Target, the DNA mismatch repair protein MutT from Bacillales: MLKFTICFIRQRDSILMLNRTSPEWMGAWNGVGGKIEGTETPLECVLREVQEETGLQLRGYDVQYKGTATWYNVEGGSVGGMYIFRAQLSDTVVYSTPVKTDEGILDWKDLSWLVHPKNRGVADLKYYLHTVIEEEQQHDYRFTYDDDGNLIHFEKALLEKSPVI

Starting binder, an 81-residue minibinder: GKDKLLDEVVKKINKAFKEVVRENKDDDGDDEDIAEEMRKLLVKIYEEFADDDDNEAPILKILQNFWSFFLTYLEYNREEE

The target site spans helical residues P42–E44, G60 and Y61, a strand surface including Y65, Y83 and F85, and both chain ends. The binder meets it with three helices. All structures and outcomes here are computed, not measured. Each variant is compared with the reference, the best design so far.

## Variant 1

Within the binder, Y76->E greatly decreases predicted affinity. In helix 3, Y76 rests against target L2 and T70 and hydrogen-bonds to D140 and the M1 backbone. The variant cannot be placed reliably, but glutamate would remove the ring and bring negative charge near D140.

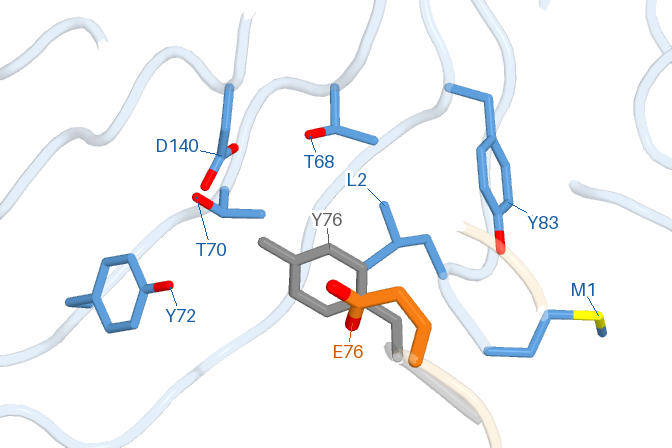
Y76->E near target M1, L2, T70 and D140, with the old side chain gray, the new one orange and target residues blue. The close-ups each come from a single predicted structure, whose polar contacts are dashed; some don't hold up in repeat predictions, and the text doesn't count them.

## Variant 2

Together, N65->M and T72->H seem to hurt predicted binding severely. Both original helix 3 residues hydrogen-bond to target Y65, N65 through the target backbone. Methionine lacks asparagine's amide and histidine may be too bulky, but no dependable complex emerges, and neither mutation is isolated.

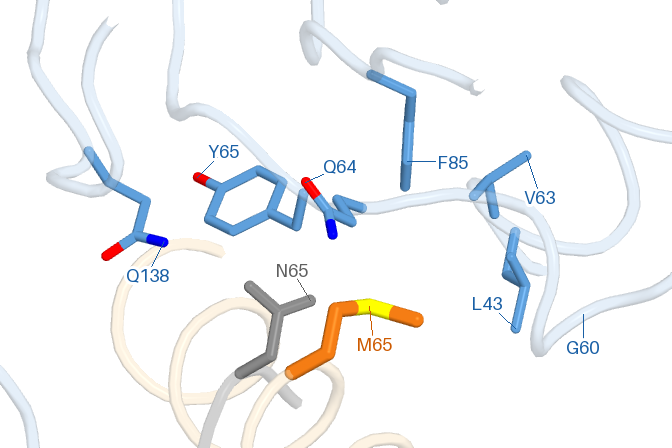
N65->M near target V63, Q64 and Y65.

## Variant 3

Carrying W67->L and Y76->E, the binder is greatly impaired in predicted binding, and its position is uncertain. Binder W67 hydrogen-bonds to target S162 and lies against V164; leucine has no side-chain donor. Since Y76->E is already very damaging alone, the cost of leucine is unclear.

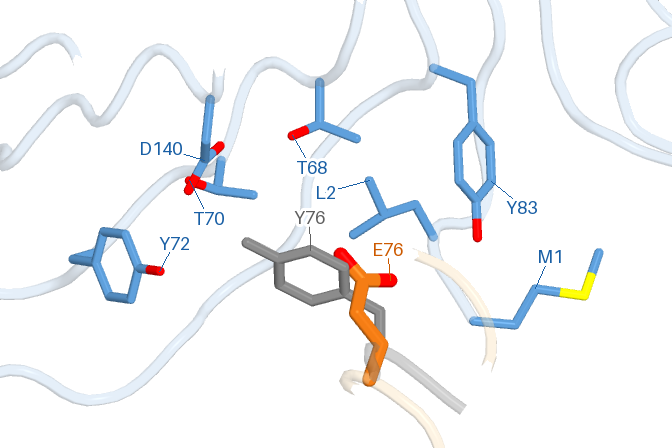
Y76->E near target L2, T70 and D140.

## Variant 4

W67->H is expected to leave the binder less able to bind. Histidine can still donate a hydrogen bond, so tryptophan's size and reach toward target S162 and V164 may matter. No trustworthy pose is available to confirm this.

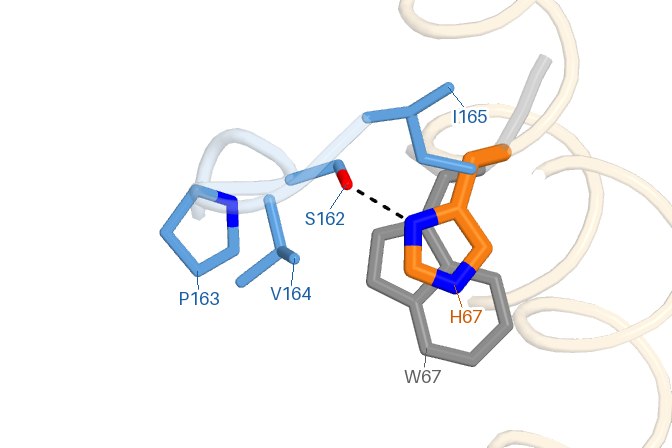
W67->H beside target S162–I165.

## Variant 5

Modelled with the target, the K18->R variant is seemingly a much weaker binder. In helix 1, K18 touches target T41 and forms a salt bridge with E44. Arginine keeps the charge, so these contacts do not explain the loss, and the variant's placement is unresolved.

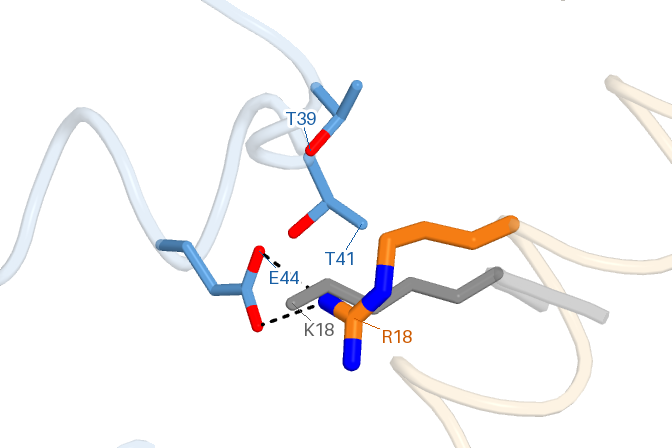
K18->R near target T39, T41 and E44.

## Variant 6

The combination of F69->E and Y76->H sharply decreases predicted affinity and leaves no reliable pose. Binder F69, in helix 3, sits among target P42, Y65 and Y83, where burying a charge is probably costly. Histidine may also fall short of tyrosine's reach to target D140.

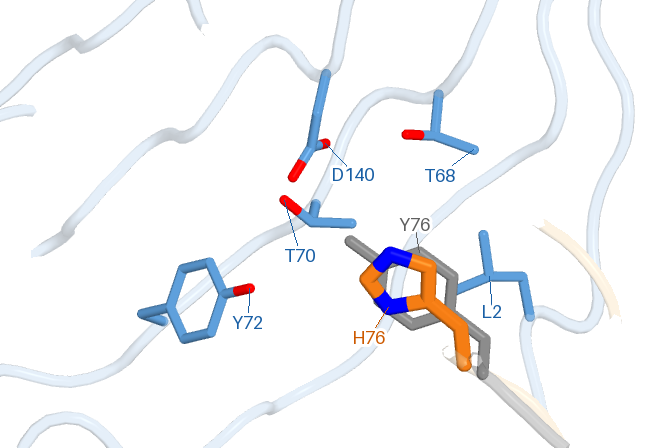
Y76->H, overlaid on the reference pose, near target L2, T70 and D140.

## Variant 7

V10->A with F69->A appears to hurt modelled binding greatly. Binder V10, in helix 1, covers target G60 and Y61, while F69 fills the hydrophobic patch around Y65. Either truncation could leave a gap, though the binding geometry is uncertain.

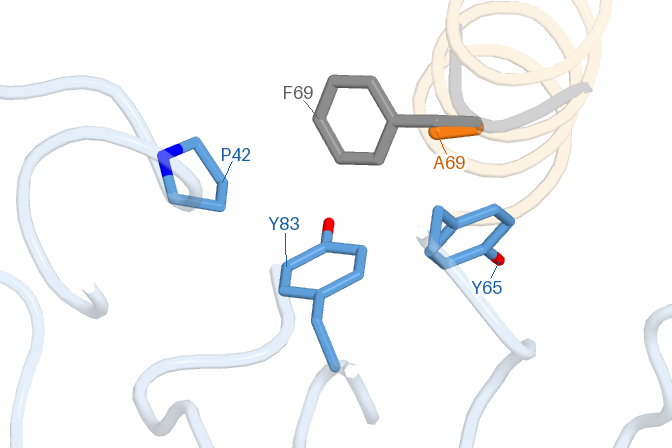
F69->A, overlaid on the reference pose, near target P42, Y65 and Y83.

## Variant 8

Carrying K18->R and F69->I, the binder is greatly improved in predicted binding and becomes the reference. R18 keeps the salt bridge to target E44 and touches T39 instead of T41. I69 retains target P42, Y65 and Y83 and adds F85. Binder I62 and F66 gain target Y61 and L43, respectively, and S68 hydrogen-bonds to Q138, while binder D3 and V10 loosen from Y61.

Only isoleucine distinguishes this design from variant 5, suggesting that its compact, branched side chain seats helix 3 better. Whether arginine helps remains unknown.

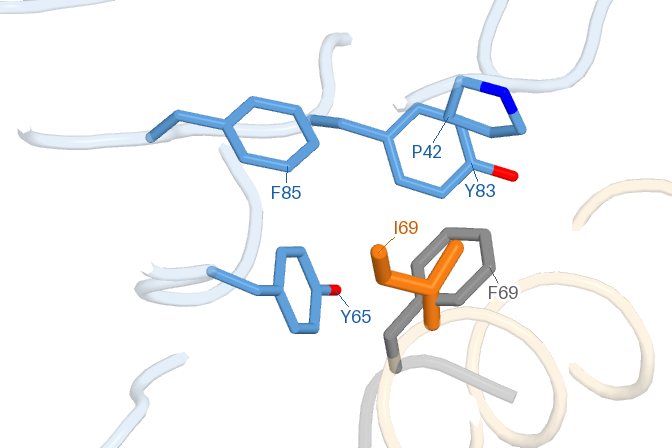
F69->I among target P42, Y65, Y83 and F85.

## Variant 9

Y76->E is expected to leave the new reference less able to bind. Glutamate still touches target L2 but loses T70 and the hydrogen bond to D140, and binder N77 releases the L2 backbone. As in variant 1, this suggests that both tyrosine's ring and its hydroxyl suit the position.

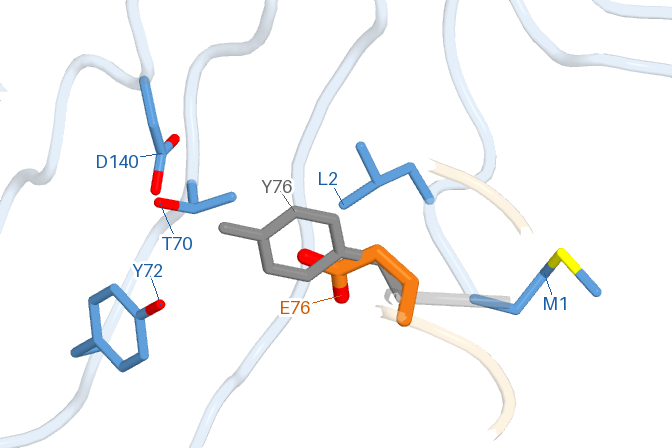
Y76->E near target M1, L2, T70 and D140.

## Variant 10

In the model, the variant with D3->E and N14->Y is a much weaker binder. In helix 1, N14 hydrogen-bonds to target T41; tyrosine loses that bond and lies against L43 and E44. Binder position 3 only grazes the target before and after, making N14->Y the likelier cause.

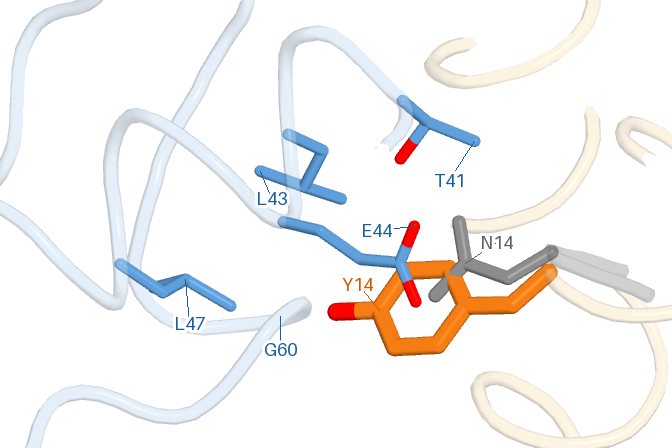
N14->Y near target T41, L43 and E44.

## Variant 11

Introducing W67->L and S68->L decreases predicted affinity. L67 exchanges hydrogen bonds to target S162 and contact with V164 for packing against P163 and I165. L68 touches target Y65, Q138 and S162 but cannot keep serine's hydrogen bond to Q138. Binder R39 and L42, in helix 2, also lose target V164, suggesting a disturbed hold on the tail.

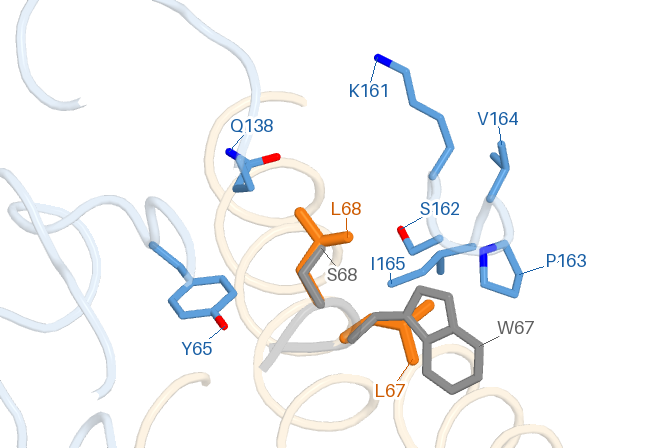
W67->L and S68->L near target Y65, Q138 and K161–I165.

## Variant 12

N14->E with Y46->M seems neutral for predicted binding, and neither is retained. E14 preserves the hydrogen bond to target T41 and adds contact with L43, but approaches the like-charged E44. In helix 2, M46 only brushes target I165, which tyrosine covers. Gains and losses may cancel.

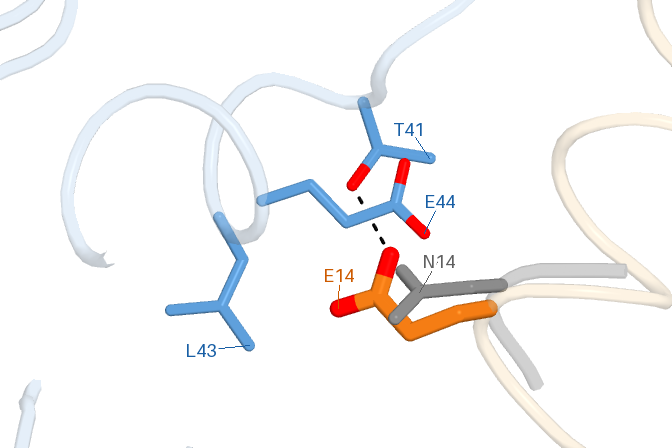
N14->E near target T41, L43 and E44.

## Variant 13

Carrying N55->T and S68->A, the binder is improved in predicted binding and becomes the reference. Binder position 55 makes no persistent target contact with either residue. A68 stays against target Y65 without the hydrogen bond to Q138, so that bond appears dispensable. Alanine's small size and helix preference may help, although its effect is not isolated.

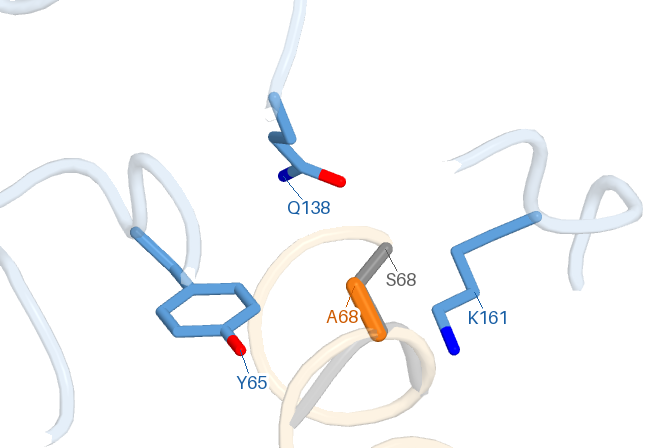
S68->A near target Y65, Q138 and K161.

## Variant 14

T72->S is expected to leave the binder better able to bind, and is retained. Serine keeps the hydrogen bond to target Y65 and contact with Y83, but no longer packs against Y65. Removing the methyl group may ease crowding while preserving the useful hydroxyl.

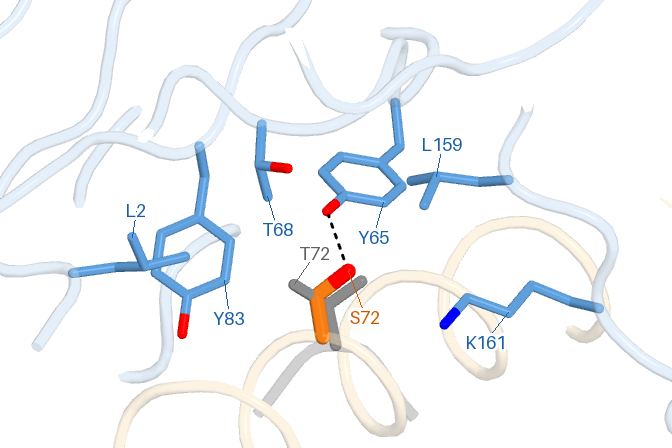
T72->S near target Y65 and Y83.

## Variant 15

Modelled in the complex, the variant with D3->E, R22->A and F66->I is seemingly a stronger binder, and all three are retained. Binder D3, which in the reference forms a salt bridge with target R59, gives way to a glutamate that scarcely reaches R59 or Y61. Binder position 22 has no lasting target contact. I66 packs against target L43, which F66 no longer holds steadily. This hydrophobic contact plausibly helps, but the mutations are not separated.

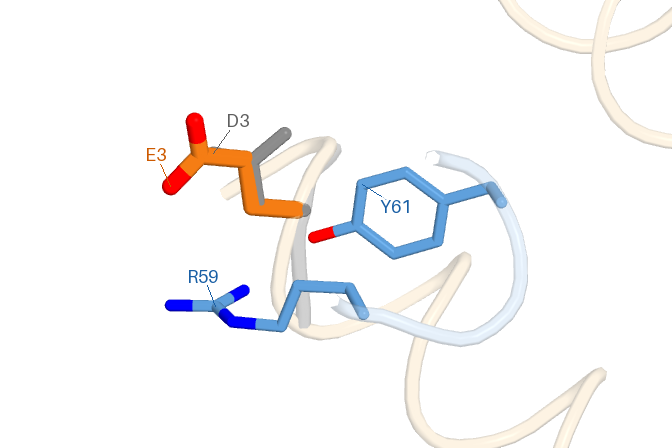
D3->E near target R59 and Y61.

Variant 15 is the best design overall, with a confidently modelled interface and far better predicted binding than the start. It carries D3->E, K18->R, R22->A, N55->T, F66->I, S68->A, F69->I and T72->S.

Final binder: GKEKLLDEVVKKINKAFREVVAENKDDDGDDEDIAEEMRKLLVKIYEEFADDDDTEAPILKILQNIWAIFLSYLEYNREEE

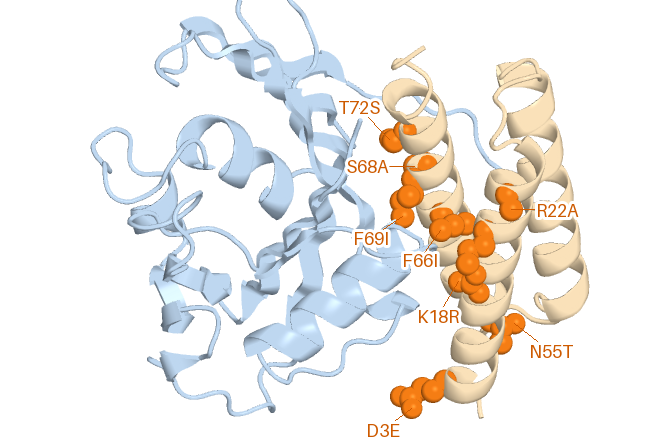
The final complex, with the target pale blue, the binder pale orange and side chains differing from the start as orange spheres.

## What the predictions favor

Binder helix 3 carries the core of the interface. The predictions favor a branched hydrophobic residue at 69 against target P42, Y65, Y83 and F85, and possibly another at 66 against L43. Around target Y65, they favor serine at 72 and, less certainly, alanine at 68, with N65 retained to bond to the target backbone.

On either side, binder Y76 bridges target L2, T70 and D140, while W67, supported by helix 2, holds the tail at S162 and V164. Helix 1 supplies a hydrogen-bonding residue at 14 for target T41 and a positive charge at 18 for E44.

The predictions argue against glutamate at binder position 76 and histidine at 67. Combined mutations also caution against leucine at 67, bulk at 14, 68 or 72, and charge or truncation at 69.